The target is a bacterial DUF5615 family PIN-like protein.

Target sequence: MRFLLDESADARLGFHMRSLGHDVAAIAVDFPASLADPEVLAIAHREHRILITDDRHFGELVFVRLHPHSSVIYLRLGKHAELPTKIGRLDHVLTHFADRLDQFLVVTRERVRVGGLAEE

Starting minibinder sequence: DEEEEKLDEKIAEEIIEYFKSLSKEDKKLFVKYLEEFVKSLPEEDINGEPIEKVNKKMSKKFPKEEINRILYLYTDDEAIKKLLERVEKLL

The predicted pose of the binder on its target:
């Protein structure tokens, strides 16, 4: 699968996902620094990449501002979540929600929720 | 953080302002749909049915803009729970 890792997300997730055979681009590494969130979302959409982010601002862009977007995996795991927890939750999403990776997914420590768009 | 909290409060206030404009019957229906959103929080939505069903039903009665504001708050469990509590007190 094809992913874009936002600056807010743990960069070590990129290494993990590439080890699983995924195509992962990272804003922090593969793009100019300081891209605004609308630009990040536009790159993900244009390049057909699933956006991985810890930044809830993408929820505003998708649901309130109605920006064109790819699917988003929003990680809401807490400020001090450790890498094994982040990896475990992401692996869980890719295993059990693979057919929902066209939507906005809210990932907490205990649950994955699908935030449907009003138009679909 | 502080910007998120300010935005959450602004969005919630906009929804509440809309809610206050509703008839008594429409207020009850709005609360019923918000309860369905909150009820879905503890469940994993493998098929997407709980949220899709509520969204479809609500879209028939309420403006898309308000539903999208709710969907934004739904990305934070505590934000959507707080909204429900606030509108219940105004019912």
């Amino acid at each position: 699968m094809r992913f874009l890792l936002d600056e807010s997300a743990d960069a070590r997730l990129g290494f993990h996902m590439r080890s699983l055979g995924h195509d992962v681009a990272a804003i922090a590494v593969d793009f100019p620094a300081s891209l605004a969130d609308p630009e990040v979302l536009a790159i993900a959409h244009r390049e057909h990449r699933i956006l991985i982010t810890d930044d809830r601002h993408f929820g505003e862009l998708v649901f309130v501002r109605l920006h064109p977007h790819s699917s988003v995996i929003y990680l809401r795991l807490g400020k001090h979540a450790e890498l094994p927890t982040k990896i475990g939750r992401l692996d869980h999403v890719l295993t059990h929600f693979a057919d929902r990776l066209d939507q906005f997914l809210v990932v907490t420590r205990e649950r994955v929720r699908v935030g449907g768009l009003a138009e679909e | 953080d502080e910007e998120e909290e300010k935005l959450d409060e602004k969005i919630a206030e906009e929804i509440i302002e809309y809610f206050k404009s509703l008839s008594k019957e429409d207020k009850k229906l709005f609360v019923k749909y918000l309860e369905e959103f909150v009820k879905s929080l503890p469940e994993e939505d493998i098929n997407g049915e709980p949220i899709e069903k509520v969204n479809k039903k609500m879209s028939k009665k309420f403006p898309k803009e308000e539903i999208n504001r709710i969907l934004y708050l739904y990305t934070d469990d505590e934000a959507i729970k707080k909204l429900l509590e606030r509108v219940e007190k105004l019912l």

All structures and changes in binding described here are computational predictions, and none has been checked by experiment.

The first variant changes binder Asn68 to Gln and Asp76 to Leu. Asn68, in helix 4, only brushes target Phe63, Leu66 and Ala118, while Asp76, in the following loop, forms salt bridges with target Arg56 and Arg76. By the score, the pair is far inferior to the starting design, which remains the reference. The variant cannot be placed on the target with confidence. Leucine has no charge to offer the two arginines, a likely cost, though the mutations are not tested separately.

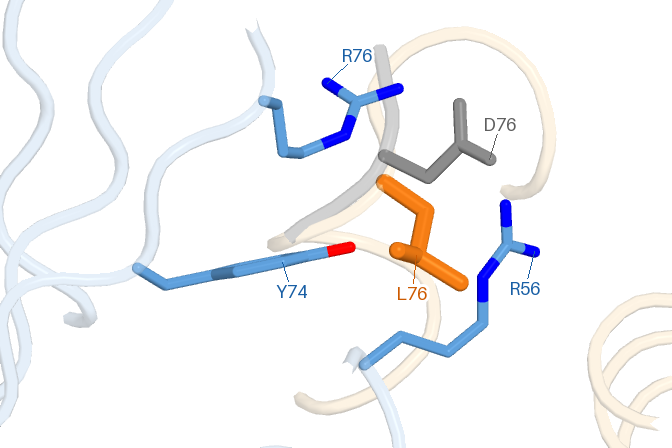
Asp76 to Leu near target Arg56, Tyr74 and Arg76, with the old side chain gray, the new one orange and target residues blue. Throughout, dashed lines are the polar contacts of just the one model drawn; some don't hold up in repeat predictions, and the text doesn't count them.

Next, Ile46 to Phe is combined with Thr75 to Glu. The binder's loop residue Ile46 rests on target Phe97, and Thr75, in helix 4, hydrogen bonds to target Arg56 and touches Val106. This variant is inferior by the score. Phe46 makes backbone hydrogen bonds with target Val112 and Val114, and Glu75 forms a salt bridge with Arg56, but binder Glu44 loses target His92 and Phe97. The loop appears to rearrange, perhaps giving up more than it gains.

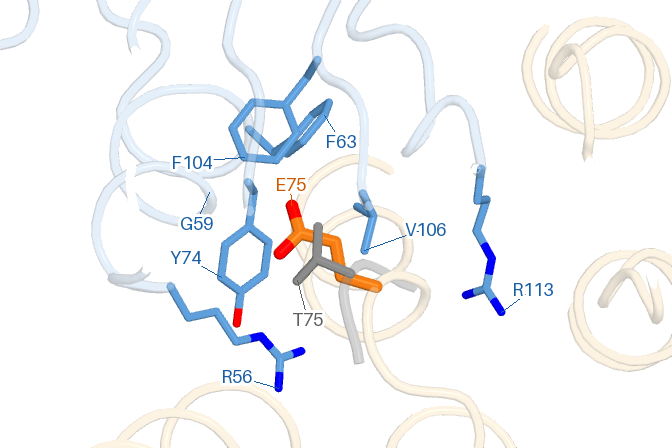
Thr75 to Glu, with target Arg56, Phe104 and Val106 among the surrounding residues.

Tyr72 to Trp alters a helix 4 residue that lies against target Arg56, Gly59, Glu60 and Val64 and hydrogen bonds to Arg56 through its backbone. The score rates it inferior to the reference. Tryptophan reaches target Phe63 but gives up Glu60, Val64 and the hydrogen bond, suggesting that the larger ring sits differently on this target helix.

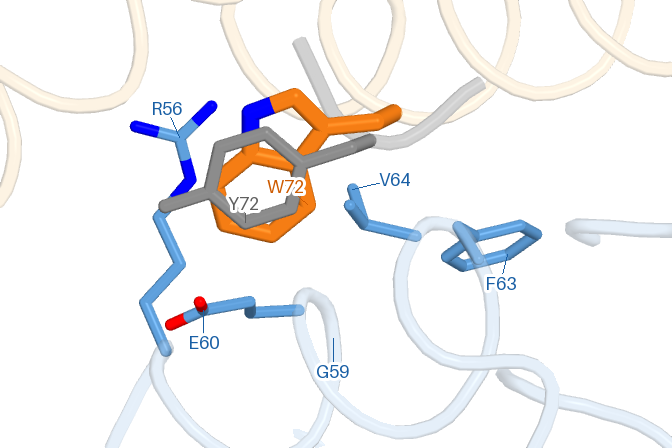
Tyr72 to Trp beside target Arg56, Gly59, Glu60, Phe63 and Val64.

In binder helix 5, Asp77 to Phe replaces a salt bridge partner of target Arg113. The result is inferior by the score. The ring contacts target Thr108 and Arg113, while binder Glu44 and Ile46 both lose target Phe97. Nonpolar contact with the arginine seems a poor substitute for charge pairing.

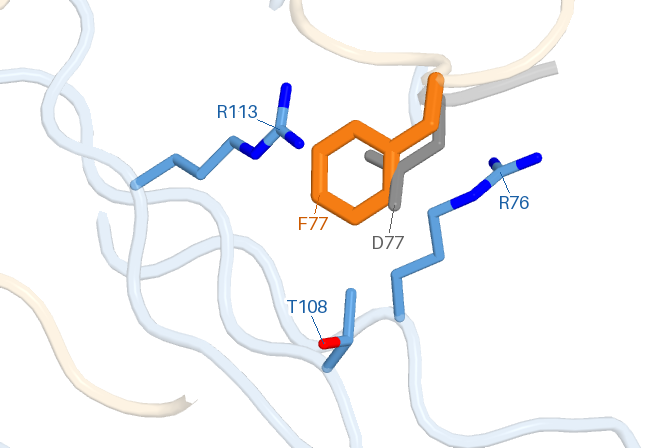
Asp77 to Phe with target Arg76, Thr108 and Arg113.

Asp45 to Trp and Leu73 to Thr come together. In the binder, loop residue Asp45 grazes target Phe97, Val112 and Val114, and Leu73 of helix 4 grazes target Arg56. By the score, the combination is inferior, and no reliable bound arrangement emerges. Such faint original contacts do not explain the loss.

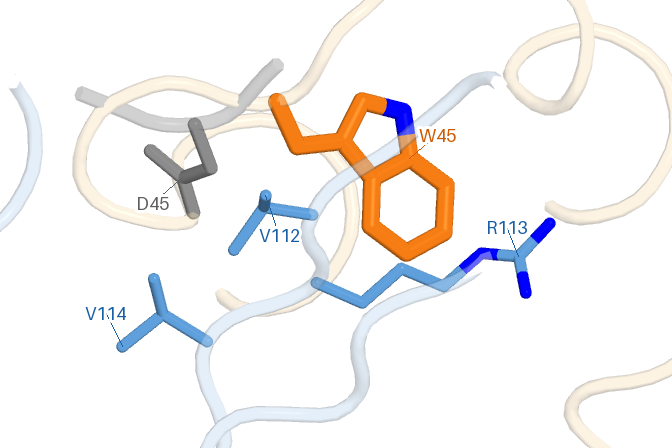
Asp45 to Trp next to target Val112, Arg113 and Val114.

Thr75 to Asp changes, on its own, the binder residue that hydrogen bonds to target Arg56 and touches Val106. It proves far inferior by the score, and the binder's position becomes uncertain. Despite the nearby arginine, this site is partly hydrophobic and may bury a short carboxylate poorly. The earlier variant containing Glu75 is consistent with that reading.

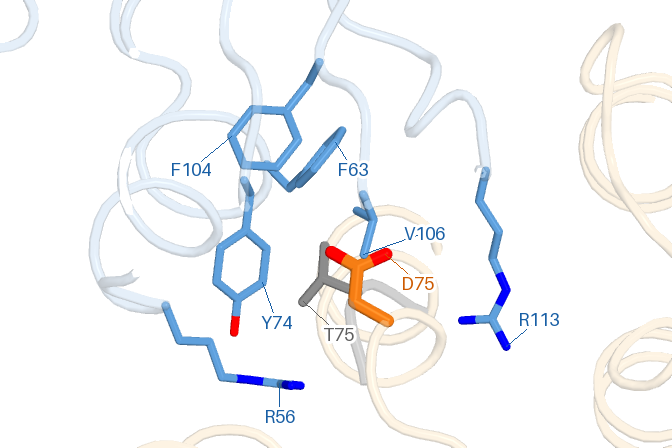
Thr75 to Asp amid target residues including Arg56, Phe63, Phe104 and Val106.

Tyr72 to Lys exchanges the binder ring lying across target Arg56, Gly59, Glu60 and Val64 for a flexible, positive chain. The score marks this variant as far inferior, and its complex cannot be modelled confidently. Lysine could in principle pair with Glu60, but it lacks the ring's flat surface and may be repelled by Arg56.

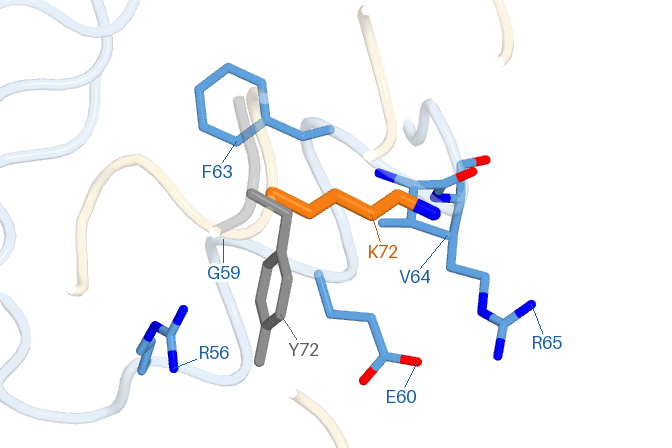
Tyr72 to Lys, overlaid on the reference pose, with target Arg56, Glu60, Val64 and their neighbours.

Another variant pairs Gly48 to Tyr with Leu73 to Val. Binder Gly48, in a loop, has marginal contact with target Arg100, as Leu73 does with target Arg56. The pair is far inferior by the score and yields no dependable placement. The cause may lie within the binder, since glycine permits unusual loop geometry and valine suits helices less well than leucine.

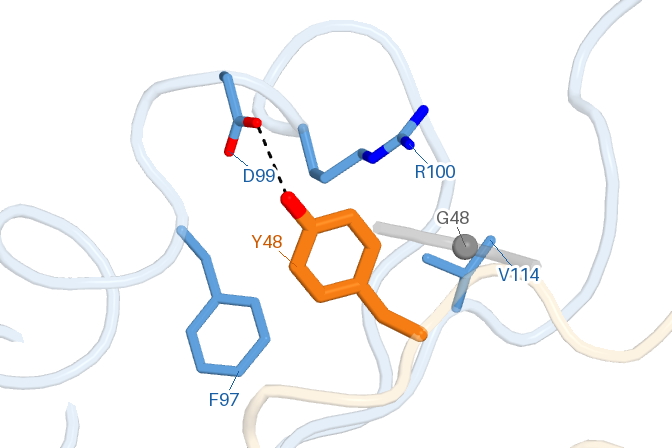
Gly48 to Tyr near target Phe97, Asp99, Arg100 and Val114.

Ile46 to Glu and Pro63 to Leu both fall in binder loops. Ile46 leans on target Phe97, whereas Pro63 has no lasting target contact. By the score, this variant is far inferior, and how it docks is unresolved. Either a charge beside the phenylalanine or the loss of proline's rigidity could be responsible.

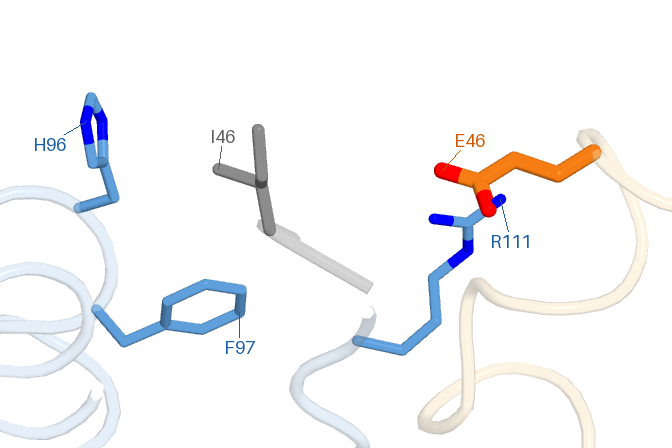
Ile46 to Glu, superimposed on the reference pose, beside target His96, Phe97 and Arg111.

Ser40 to Trp enlarges a helix 2 residue that makes no consistent contact with the target. The variant is superior by the score and becomes the reference. Trp40 also stays clear of the target, although binder Asn55 gains a hydrogen bond to the backbone of target Gly116. The effect may be indirect, and the contacts do not establish its cause.

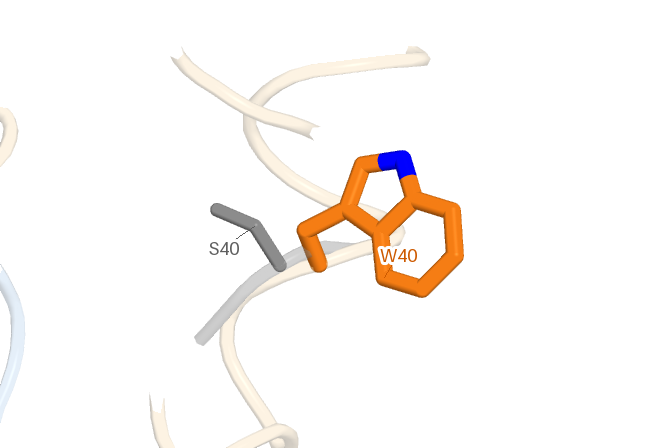
Ser40 to Trp, with no target residue close enough to draw.

Leu71 to Met and Tyr74 to Trp are made together in binder helix 4. Leu71 contacts target Phe63 and Leu117, and Tyr74 contacts target Arg113. The score finds the pair superior, so both join Trp40 in the reference. Met71 keeps Phe63 and meets target Gly115. Trp74 spreads over target Val106, Arg113, Val114 and Gly115, with a backbone hydrogen bond to Arg113. Broader coverage of these target strands plausibly helps, though neither mutation can be credited alone.

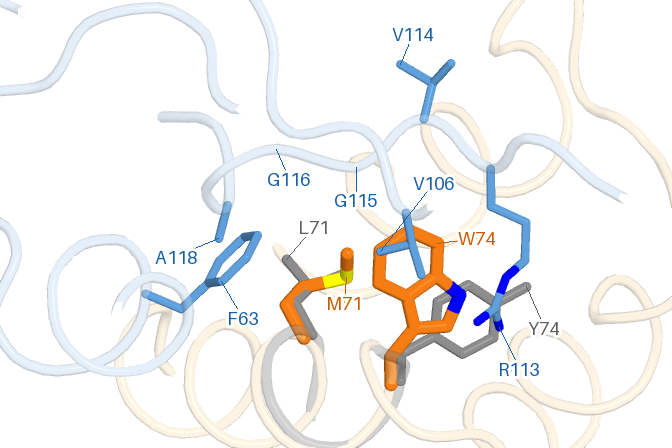
Leu71 to Met and Tyr74 to Trp against target residues including Phe63, Val106, Arg113 and Gly115.

Glu44 to Gln and Gly48 to Pro modify the loop after binder helix 2. Glu44 hydrogen bonds to target His92 and touches Phe97, while Gly48 skims target Arg100 and Val114. This combination is inferior by the score. Pro48 settles against Val114, but Gln44 has only a faint contact with target Val112. Binder Asp45 takes over His92 and pairs with target Arg89, which suggests that this patch prefers an acid and that the loop shifts, at some cost, to supply one.

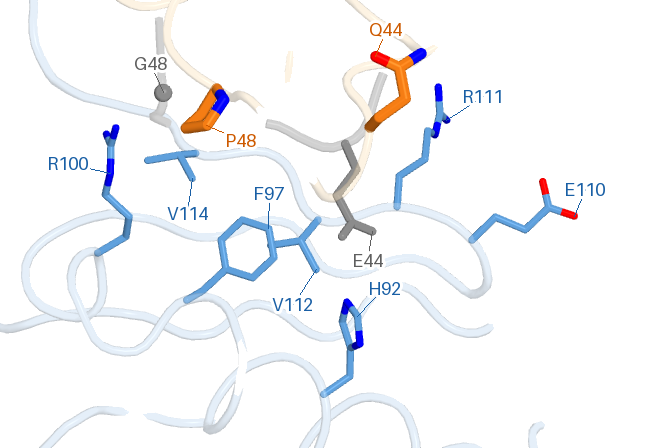
Glu44 to Gln and Gly48 to Pro, with target residues including His92, Phe97, Val112 and Val114.

Asn55 to Asp, in helix 3, accompanies Lys64 to Met, in helix 4. Both original residues hydrogen bond to the backbone of the target's C-terminal tail, Asn55 at Gly116 and Lys64 at Glu119 and Glu120. The outcome is far inferior by the score. Both replacements hardly reach the tail, and binder Ile67 and Asn68 lose contacts there too. Neither new side chain can donate those hydrogen bonds, and the more negative binder probably suits the acidic tail less well.

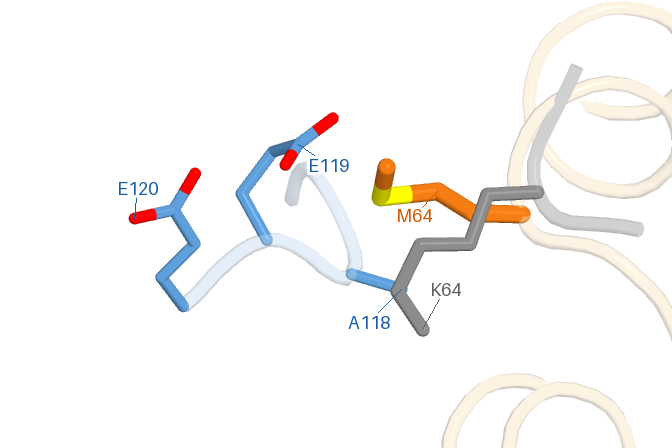
Lys64 to Met alongside target Ala118, Glu119 and Glu120.

Glu4 to Lys reverses a charge in binder helix 1, where the glutamate forms a salt bridge with target Arg56. The score is essentially unchanged, and the reference keeps Glu4. Lysine pairs with target Asp55 instead, so one salt bridge apparently compensates for the other.

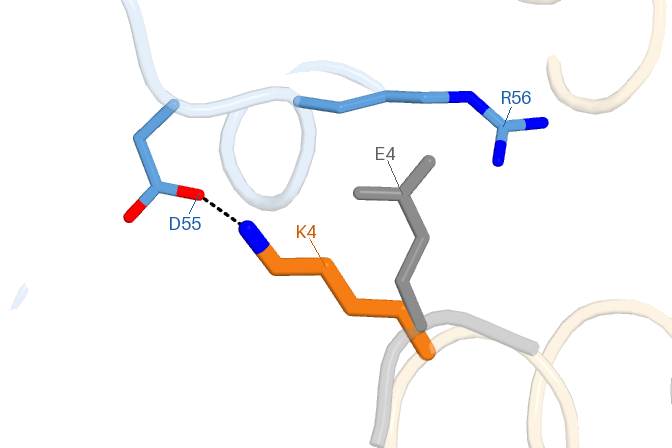
Glu4 to Lys with target Asp55 and Arg56.

Asn68 to Phe alters a helix 4 residue that now touches target Leu117 and hydrogen bonds to the backbone of Ala118. By the score, it is far inferior. The ring lies against target Phe63 and Leu66 instead, and binder Lys64 loses contacts with target Glu119 and Glu120. The new hydrophobic contact seems not to repay the loosened hold on the tail.

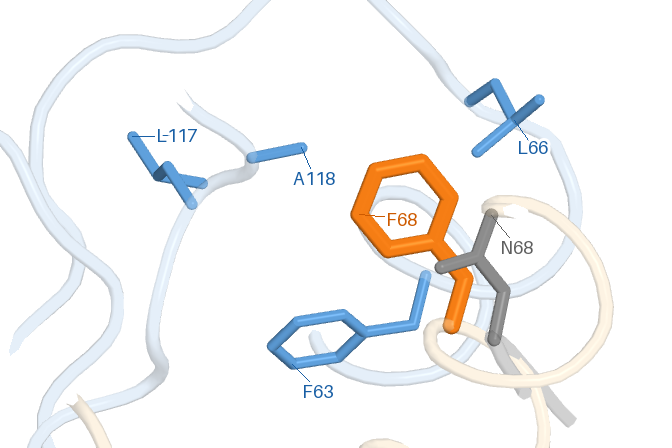
Asn68 to Phe among target Phe63, Leu66, Leu117 and Ala118.

Glu43 to Gln neutralizes a binder loop residue in glancing contact with target Arg111, Val112 and Arg113. This variant is superior by the score and is carried forward as the reference. Gln43 itself remains peripheral, but its neighbour Glu44 gains contacts with target Arg111 and Val112. Removing one charge from a run of acidic residues may let the loop settle more closely.

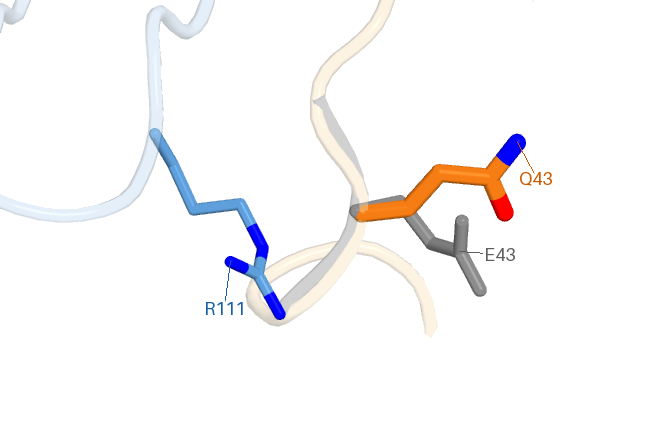
Glu43 to Gln near target Arg111.

Tyr72 to Trp is now made in the updated reference, where the tyrosine still spans target Arg56, Gly59, Glu60 and Val64. Here the score rates it far inferior. Tryptophan trades Glu60, Val64 and the backbone hydrogen bond for target Phe63, Tyr74 and Phe104, and binder Glu4 loses its salt bridge to Arg56. As before, the bulkier ring probably disturbs the fit around that arginine.

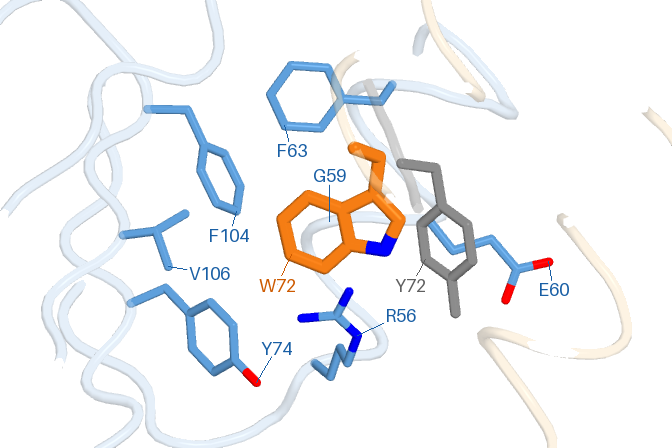
Tyr72 to Trp, with target Arg56, Phe63, Tyr74 and Phe104 among the residues shown.

Lys56 to Glu reverses the charge of a helix 3 residue with no persistent target partner. The variant comes out inferior by the score. Glu56 finds no partner either, but binder Ser59 loses its hydrogen bond to the backbone of target Glu119. Longer-range repulsion of the acidic tail is possible, though no direct contact accounts for the result.

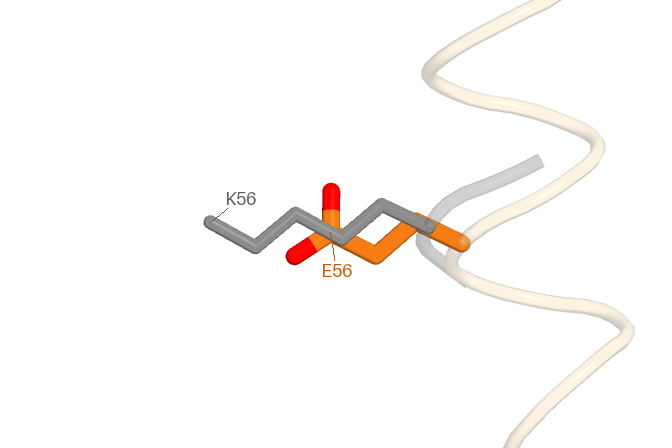
Lys56 to Glu, with no target residue within drawing range.

Leu41 to Val shortens a helix 2 side chain that rests against target Arg113. It is inferior to the reference by the score. Valine scarcely reaches target Arg111 and Arg113, and binder Glu44 loses its salt bridge with target Arg89. Leucine's length likely helps seat the adjoining loop.

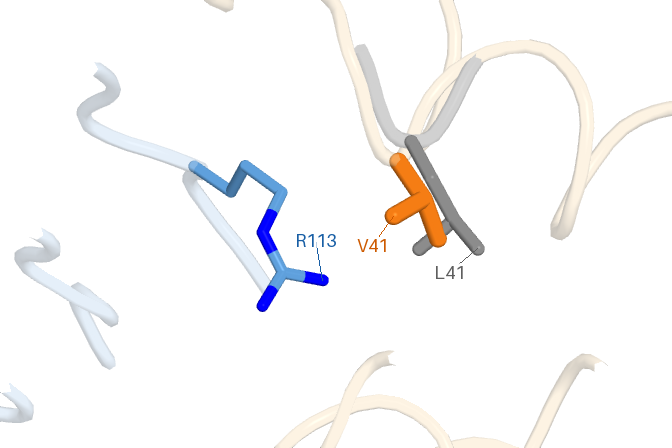
Leu41 to Val beside target Arg113.

The best design overall carries Ser40 to Trp, Glu43 to Gln, Leu71 to Met and Tyr74 to Trp. It is far superior to the starting design by the score, and its interface is predicted with confidence.

Final sequence: DEEEEKLDEKIAEEIIEYFKSLSKEDKKLFVKYLEEFVKWLPQEDINGEPIEKVNKKMSKKFPKEEINRIMYLWTDDEAIKKLLERVEKLL

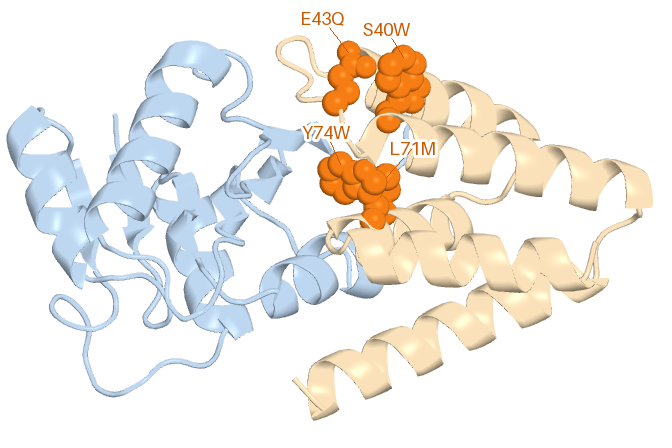
The whole final complex, with the target pale blue, the binder pale orange and side chains that differ from the start as orange spheres.

The predictions favor a binder whose helix 4 carries the centre of the interface: Tyr72 on the target helix from Arg56 to Val64, Met71 and Trp74 together covering target Phe63, Val106 and Arg113 to Gly115, and a small, neutral Thr75 beside them. Around this centre they favor acids facing target arginines, with binder Asp8 at Arg56, Asp76 at Arg56 and Arg76, Asp77 at Arg113, and Glu44 at Arg89 and nearby His92. They also favor hydrogen bond donors at binder Asn55 and Asn68 and a positive Lys64 along the target's acidic tail, plus aliphatic Leu41 and Ile46 against target Arg113 and Phe97. Binder Trp40 and Gln43 appear to help indirectly, and position 4 accepts either glutamate or lysine.

Predicted binding suffers with tryptophan or lysine at binder position 72, an acid at 75 or 56, valine at 41, and hydrophobic replacements for the polar residues that hold the target's arginines and tail, although some of that evidence comes from paired mutations.